A binder for this site on a NIPSNAP family protein from Microbacteriaceae has to meet several kinds of chemistry at once. Aromatic and aliphatic side chains lie among arginines and acidic residues, while strands and loops offer polar backbone. Covering the nonpolar parts means taking water away from their polar neighbours, which may then need new partners.

The target sequence is: MITIHLRYQIDPEQLDTFTEYGRRWIRLVNRLGGDHHGYFLPAEGDNDEAFALFSFPSLAAYEQYRRAAETDQECIDAYELVRGTGCIVRFERRFQTPLFGDAAVMGEPA

The starting antibody Fv is: VH: EVQLVQSGAEVKKPGASVKVSCKASGYEITDYSIYWVRQAPGQGLEWIGEIHIDFGIKNFNEKFKSRATLTVDTSTSTAYLELSSLRSEDTAVYYCARNSRDFYWGQGTLVTVSS VL: DIQMTQSPSSLSASVGDRVTITCKASQNVKNRLAWFQQKPGKAPKGLIRSASKLLSGVPSRFSGSGSGTDFTLTISSLQPEDFATYYCQQLYSSSWTFGQGTKVEIK

Folding the sequences together gives this model.
Amino acid sequence: MITIHLRYQIDPEQLDTFTEYGRRWIRLVNRLGGDHHGYFLPAEGDNDEAFALFSFPSLAAYEQYRRAAETDQECIDAYELVRGTGCIVRFERRFQTPLFGDAAVMGEPA
Amino acid sequence: EVQLVQSGAEVKKPGASVKVSCKASGYEITDYSIYWVRQAPGQGLEWIGEIHIDFGIKNFNEKFKSRATLTVDTSTSTAYLELSSLRSEDTAVYYCARNSRDFYWGQGTLVTVSS
Amino acid sequence: DIQMTQSPSSLSASVGDRVTITCKASQNVKNRLAWFQQKPGKAPKGLIRSASKLLSGVPSRFSGSGSGTDFTLTISSLQPEDFATYYCQQLYSSSWTFGQGTKVEIK
């Protein structure tokens, strides 16, 4: 199990665009074999910072997802939301081993 | 702080290929699209294409799609445009640019195609 | 491809004049339009993105308006450093086409 941690710096004036981008990628990662844990948007403190977390069974599965996304029309459409807008100023990607809490408390269907 | 520094001028014969480099500094090259534009002498700007490594995206002006290759070497933070089957009308200044909140441009690379 | 047509192709103006340049898209590009300034021998410089959003360090005498297919760049009071060629670019389709340019010259 590998978790991908994305840290974004965004344009605060384009938060609505970023929110739609995040909403789409939650669904797209899940459709393409991942498990998305959510986007975390600015609330208090810095108004230009956001995070996203999602997991795959392995780095190989993550790599397959990356290849599939390159030609997937919905993934291309999601990229087009931010392409040329300056909405995403920069981001960092890290790969981590997850430590999740008790699965019985999570309550997610199989 | 953000800089795009391009390779020097080149002279090529018709039918040859050219590879123009664009070295990025002040940021991680994988974080943004790099796109390429050319300008023939006395003429306007013409968009060639873009590459975004982290999204795995390449987009091309249809005019160049069969002859242009866009790559990025992440270990040297350098983007490349290769244009094959050169013709005299490919003589131009070639620019790399980064599209983000602001636009950043390389200084340009003159490519001259003459027999 | 989306064709971008600028008007006029060139104009002559004096320091202090109000200058208006138009850009028409062959298809709806929403607000995905940028304006650039270019001086001879130099790389282009971004002025405006998203049709009307002024970029960092660009003087407030520059403004953009429009949406869909019809766009306008306005310079409210022309300065000596504003004599240049101006380009619009649509950032909507997969191929980001430029207008042919508008040269602003001293009268």

All structures and binding outcomes here come from computation, and none has been tested at the bench. Antibody residues carry H: for the heavy chain or L: for the light chain and are numbered sequentially along each, while target residues have no prefix. At the outset, CDR-H2 lies against the helical residues Y21 and Y79, CDR-H1 and CDR-H3 meet the strand around V89, and the light chain holds the loop from R83 to T85. Each mutant is made from the incumbent, the best design so far, and compared with it.

Q: What happens when H:D54E and H:F55L are made together in CDR-H2?

A: The mutant is a better predicted binder and becomes the incumbent. The longer acid keeps the salt bridge with R93 and the hydrogen bond from its backbone to R66, and also reaches Y62 with a hydrogen bond. Where phenylalanine lay against Y21 and Y79, leucine rests on W25 and forms a backbone-to-backbone hydrogen bond with E70. Nearby, H:I57 gains contact with E70. The loop may fit the helices better, but neither change can be credited alone.

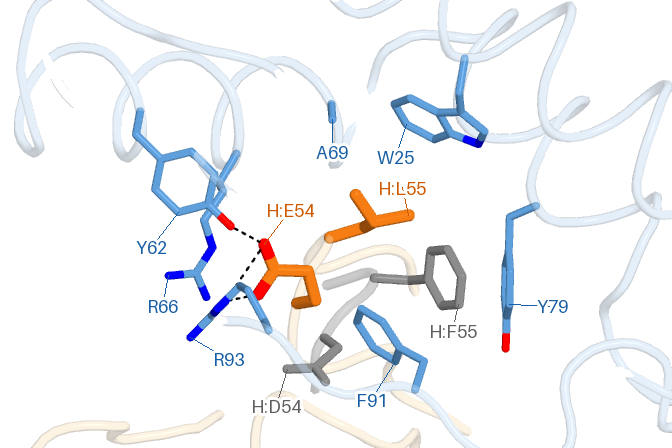
H:D54E and H:F55L near W25, Y62, R66, Y79 and R93, with old side chains gray, new ones orange and target residues blue. In every panel, a dashed line is a polar contact in that particular model; the discussion ignores those that don't recur across predictions.

Q: How does the same loop take H:I53P with H:E54N?

A: The pair is computed to be unfavorable. In the incumbent, both positions hydrogen-bond to R66 through their backbones, and the glutamate also engages Y62 and R93. The mutant cannot be placed reliably, so its contacts are unknown. Proline restricts the backbone and asparagine removes a charge, and either could unsettle the loop.

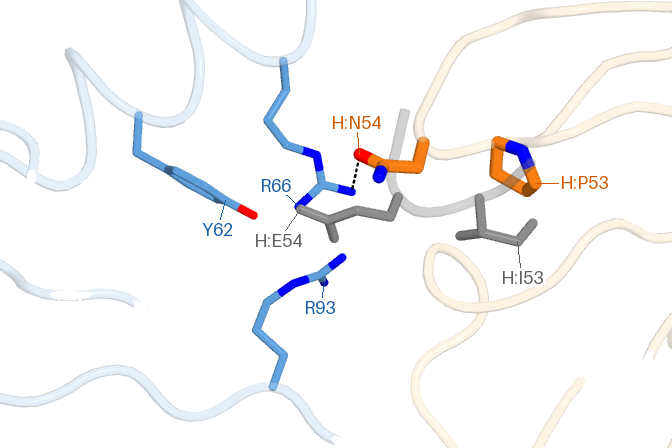
H:I53P and H:E54N with Y62, R66 and R93.

Q: What follows from L:R32Y in CDR-L1 and L:L91Q in CDR-L3?

A: Together they are predicted to impair binding severely. The arginine hydrogen-bonds to the backbone of R83 and lies along G84 and T85, while the leucine also touches G84. No dependable complex emerges for the mutant. A rigid ring and a polar amide may fit poorly so close to the target's backbone, though this is conjecture.

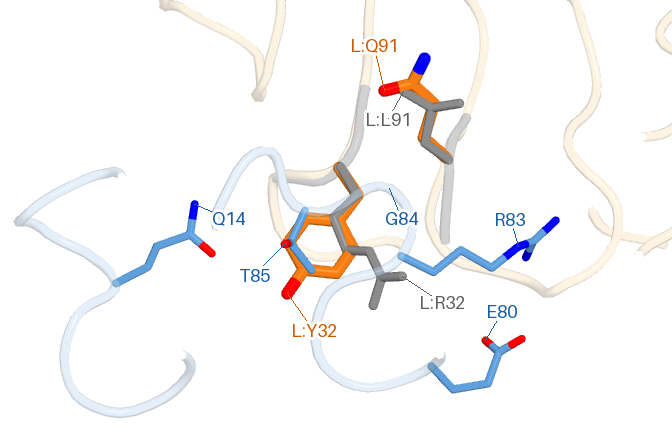
L:R32Y and L:L91Q laid onto the earlier design's pose, near E80, R83, G84 and T85.

Q: How does the light chain fare with L:K53H and L:S93E?

A: This mutant is inferior by the score. The lysine, in CDR-L2, forms salt bridges with D11 and E13, and the serine's backbone hydrogen-bonds to R83. The mutant's position on the target is uncertain. A mostly neutral histidine would plausibly serve the two acids less well, but the new glutamate may also contribute.

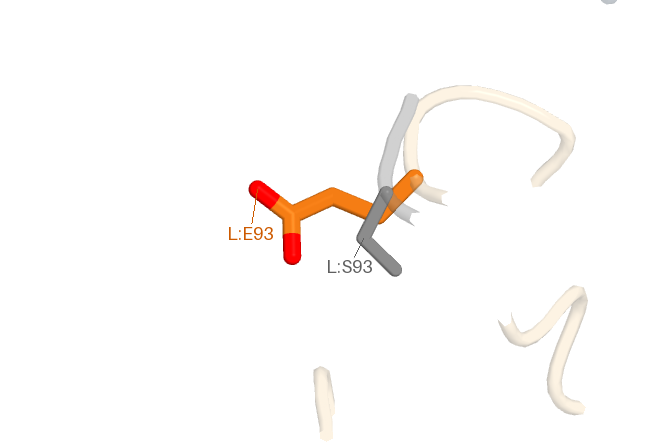
L:S93E, with no target residue close enough to be drawn.

Q: What is the effect of H:L55W combined with L:L91K?

A: The result is a far poorer predicted binder. The two leucines make nonpolar contacts, H:L55 with W25 and L:L91 with G84, and the modelling finds no trustworthy arrangement once they are replaced. Tryptophan may be too bulky beside W25, or lysine may be costly to strip of water.

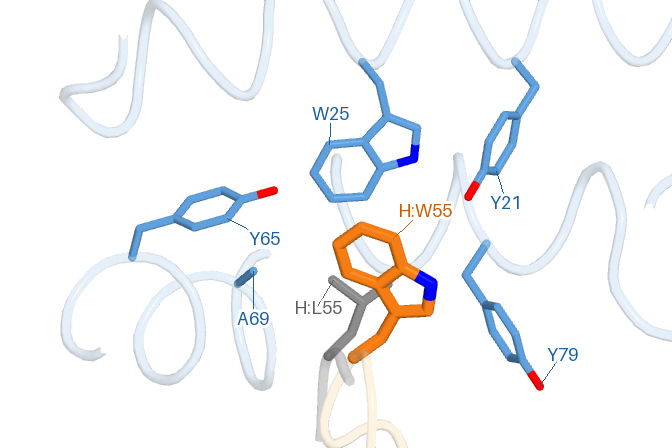
H:L55W among Y21, W25, Y65, A69 and Y79.

Q: What does the single change H:H52N do in CDR-H2?

A: It is predicted to improve binding and is carried forward. Asparagine sits against Y79, as histidine did, and the differences appear around it. H:L55 now reaches Y79, and H:D31 pairs its backbone with that of F91, although its charge comes close to E92. Meanwhile H:E54 gives up its bonds to Y62 and R93, and H:T30 its hydrogen bond to R93. The smaller side chain may let the heavy chain settle in a way that outweighs those losses.

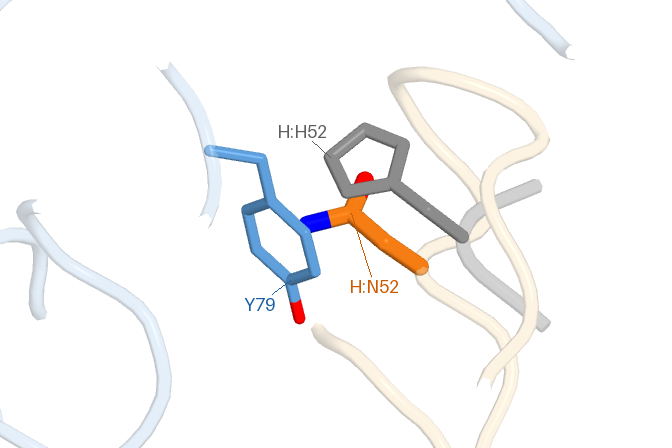
H:H52N beside Y79.

Q: How do H:D31E and H:I34M in CDR-H1 affect the design?

A: The mutant is superior by the score, so both changes join the incumbent. Glutamate keeps the packing against R90 and F91 and the backbone hydrogen bond with F91, and extends its contact to E92. However, the salt bridge with R90 goes, and the like charge of E92 stays close. Neither residue at H:34 touches the target consistently. Broader packing or an internal effect of methionine could be responsible.

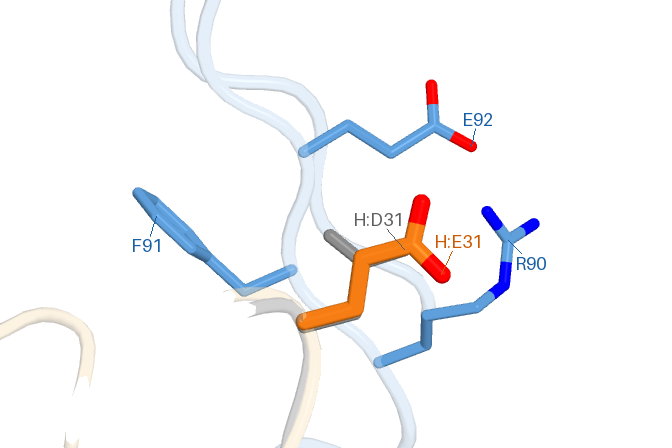
H:D31E alongside R90, F91 and E92.

Q: What comes of removing a hydroxyl from CDR-H1 with H:Y32F?

A: Predicted binding is impaired. Either ring lies against R90, but two hydrogen bonds to the target's backbone disappear elsewhere: H:E31 to F91 and H:S100 to V89. Since this is the only change, the hydroxyl seems to help keep the antibody aligned with the strand.

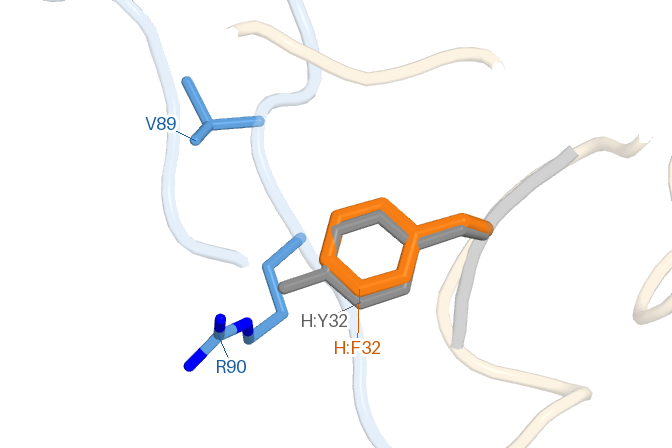
H:Y32F with V89 and R90.

Q: How does H:I57L with L:L91T compare with the incumbent?

A: It is far inferior by the score. The CDR-H2 isoleucine spans E70, I76 and Y79, whereas leucine misses I76, and H:E50 also stops packing against Y79. In the light chain, threonine only grazes R83 and G84, where leucine rested on G84. Looser packing at either site could explain the drop, as even isomeric side chains fill space differently.

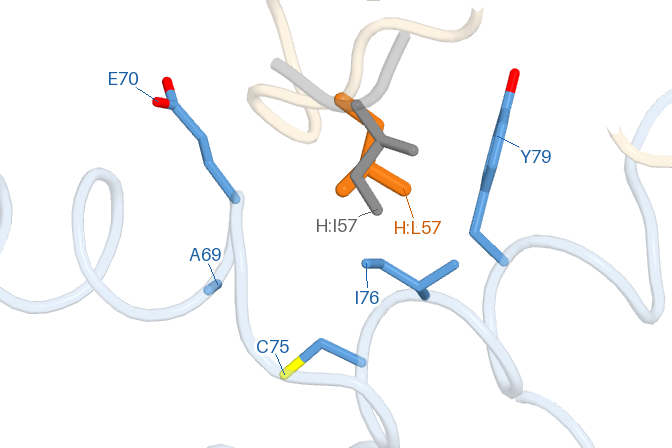
H:I57L near E70, I76 and Y79.

Q: What about H:I57K, paired with L:S94W in CDR-L3?

A: This combination is computed to be strongly unfavorable. Lysine holds none of the isoleucine's contacts, and the packing of H:E50 against Y79 is again lost. Tryptophan preserves the serine's backbone hydrogen bond to R83. The vacated helical patch is the likelier cause, although a cost from the large indole cannot be excluded.

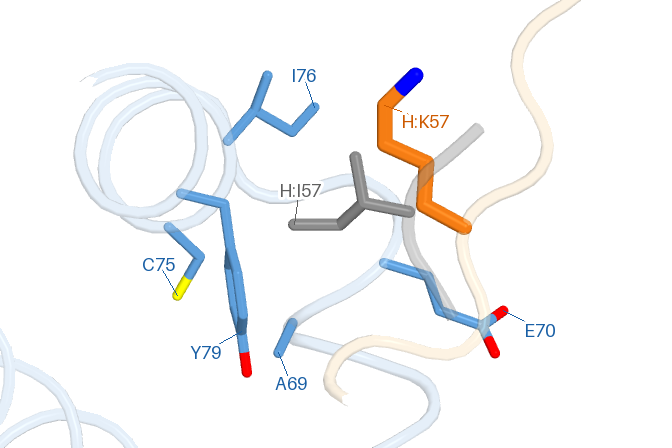
H:I57K with A69, E70, C75, I76 and Y79.

Q: What results from H:L55V and L:S93M?

A: They give a much poorer predicted binder. The shorter valine retains W25 but loses Y79, and H:I57 parts from E70. Methionine merely brushes E80 and R83, without the serine's backbone hydrogen bond. Either set of losses may matter, and a new hydrogen bond from H:N52 to Y79 evidently does not compensate.

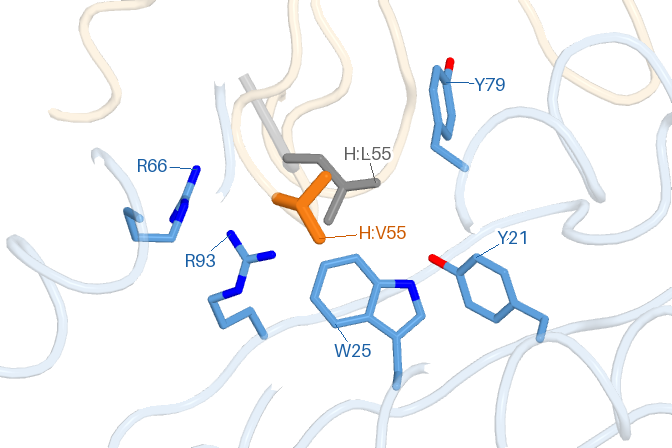
H:L55V near Y21, W25 and Y79.

Q: Suppose H:E54N accompanies H:F103Y in CDR-H3. What is the outcome?

A: Binding is predicted to suffer greatly. Asparagine still touches F91, and adds a hydrogen bond to its backbone and contact with R93, but the bond to R66 is gone. H:E50 and H:N52 lose their packing against Y79, and H:L55 leaves W25. Neither ring at H:103 has a lasting target contact. CDR-H2 appears to shift from the helices toward the strand, which either change might bring about.

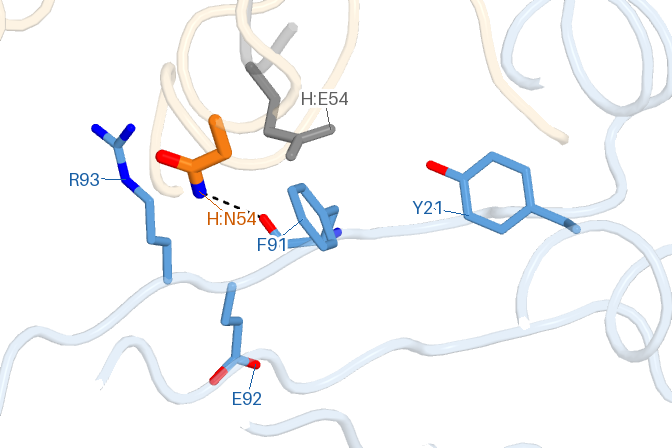
H:E54N with Y21, F91, E92 and R93.

Q: What if H:G56S adds a side chain while L:R32G removes one?

A: By the score, the mutant is markedly inferior. Where glycine scarcely met E70, serine packs against it and hydrogen-bonds to R66 and R67. Yet H:L55 loses W25, H:I57 loses E70 and I76, and the light-chain glycine lacks the arginine's contact with T85. The new polar bonds may come at the expense of neighbouring packing, though the missing arginine could also be costly.

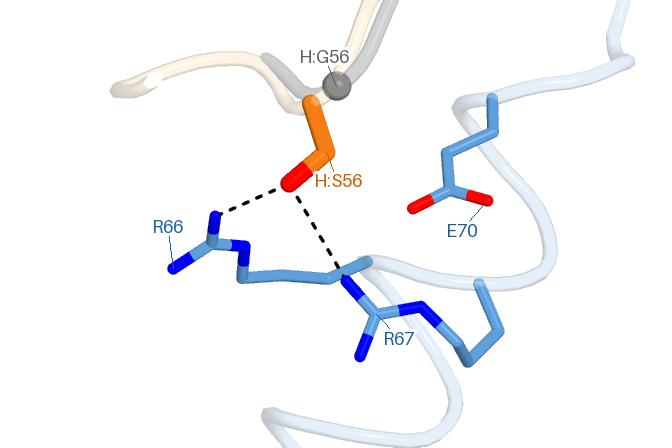
H:G56S beside R66, R67 and E70.

Q: How do H:L55K and L:S93T perform together?

A: They are computed to be highly unfavorable. Threonine maintains the backbone hydrogen bond to R83. Lysine lies against Y21 and W25 instead of W25 and Y79, while H:I57 loses E70 and H:S100 loses its bond to V89. A charge among these aromatic rings may be a poor substitute for leucine, even though H:E54 gains contacts with Y8.

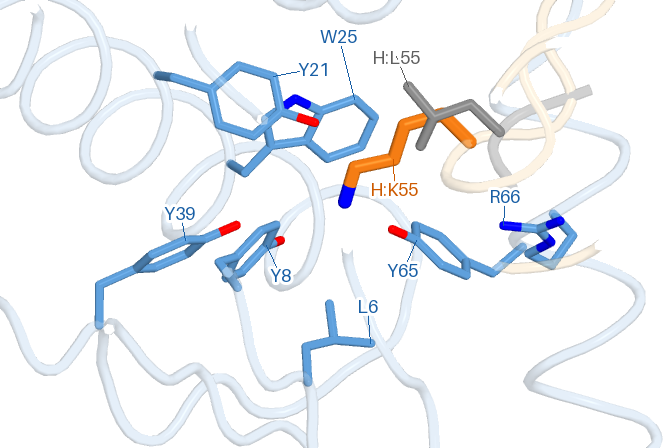
H:L55K among Y8, Y21, W25, Y39 and Y65.

Q: What does H:E54N do alongside the CDR-H3 change H:R101N?

A: The mutant is a poorer predicted binder. H:N54 keeps the contacts with R66 and F91 and adds a hydrogen bond to R93, and H:N101 touches V89 as arginine did. The hydrogen bond from H:S100 to V89 is lost, but otherwise the contacts explain little.

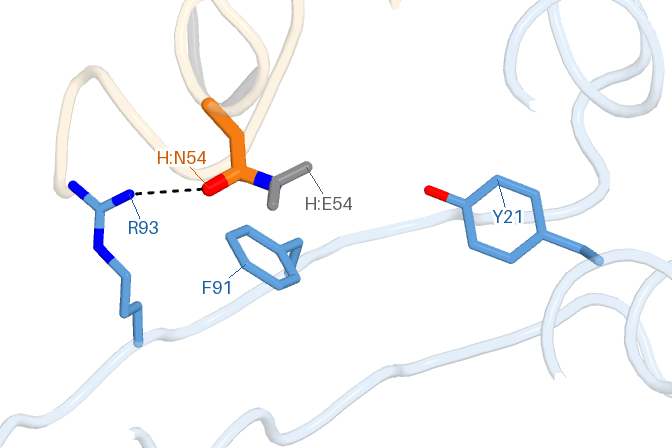
H:E54N near Y21, F91 and R93.

Q: Where do L:R32H and L:L91R leave the design?

A: Predicted binding is about the same, and the incumbent stays. Histidine takes over the contact with T85, while the new arginine only skims G84. H:N52 gains a hydrogen bond to Y79 and H:I57 reaches C75, as H:S100 loses its bond to V89. These shifts may cancel, and they suggest that neither original side chain, nor that bond, is indispensable.

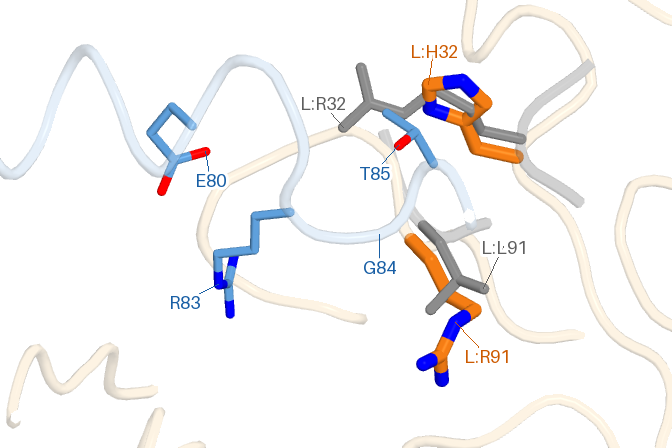
L:R32H and L:L91R with E80, R83, G84 and T85.

The best design overall carries H:D31E, H:I34M, H:H52N, H:D54E and H:F55L, with the light chain unchanged. It is a far better predicted binder than the starting Fv, and its interface is modelled with confidence.

Its sequence is: VH: EVQLVQSGAEVKKPGASVKVSCKASGYEITEYSMYWVRQAPGQGLEWIGEINIELGIKNFNEKFKSRATLTVDTSTSTAYLELSSLRSEDTAVYYCARNSRDFYWGQGTLVTVSS VL: DIQMTQSPSSLSASVGDRVTITCKASQNVKNRLAWFQQKPGKAPKGLIRSASKLLSGVPSRFSGSGSGTDFTLTISSLQPEDFATYYCQQLYSSSWTFGQGTKVEIK

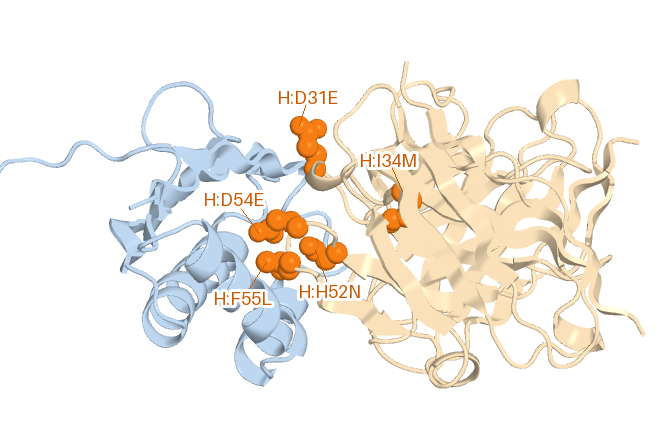
The whole final complex, with the target pale blue, the binder pale orange and side chains that differ from the start as orange spheres.

For this target, the predictions favor a CDR-H2 that packs closely against the helices: leucine at H:55 across W25 and Y79, isoleucine at H:57 over E70, I76 and Y79, and a compact asparagine at H:52. Glutamate at H:50 links Y79 and R83, and glutamate at H:54 and glycine at H:56 complete the preferred loop. Along the strand, they favor hydrogen bonds to the target's backbone, with glutamate at H:31 and tyrosine rather than phenylalanine at H:32. In the light chain, the favored design sets L:K53 against D11 and E13, and holds R83 with L:W96 and the backbones of L:S93 and L:S94.

The predictions argue against lysine at H:55 or H:57, valine or tryptophan at H:55, leucine at H:57 and asparagine at H:54, although each was tried only with a second change. L:32 and L:91 tolerate histidine and arginine together, while every other mutant at those positions is a far poorer predicted binder. Extra hydrogen bonds are not expected to pay when they come with a loss of packing around W25, I76 and Y79.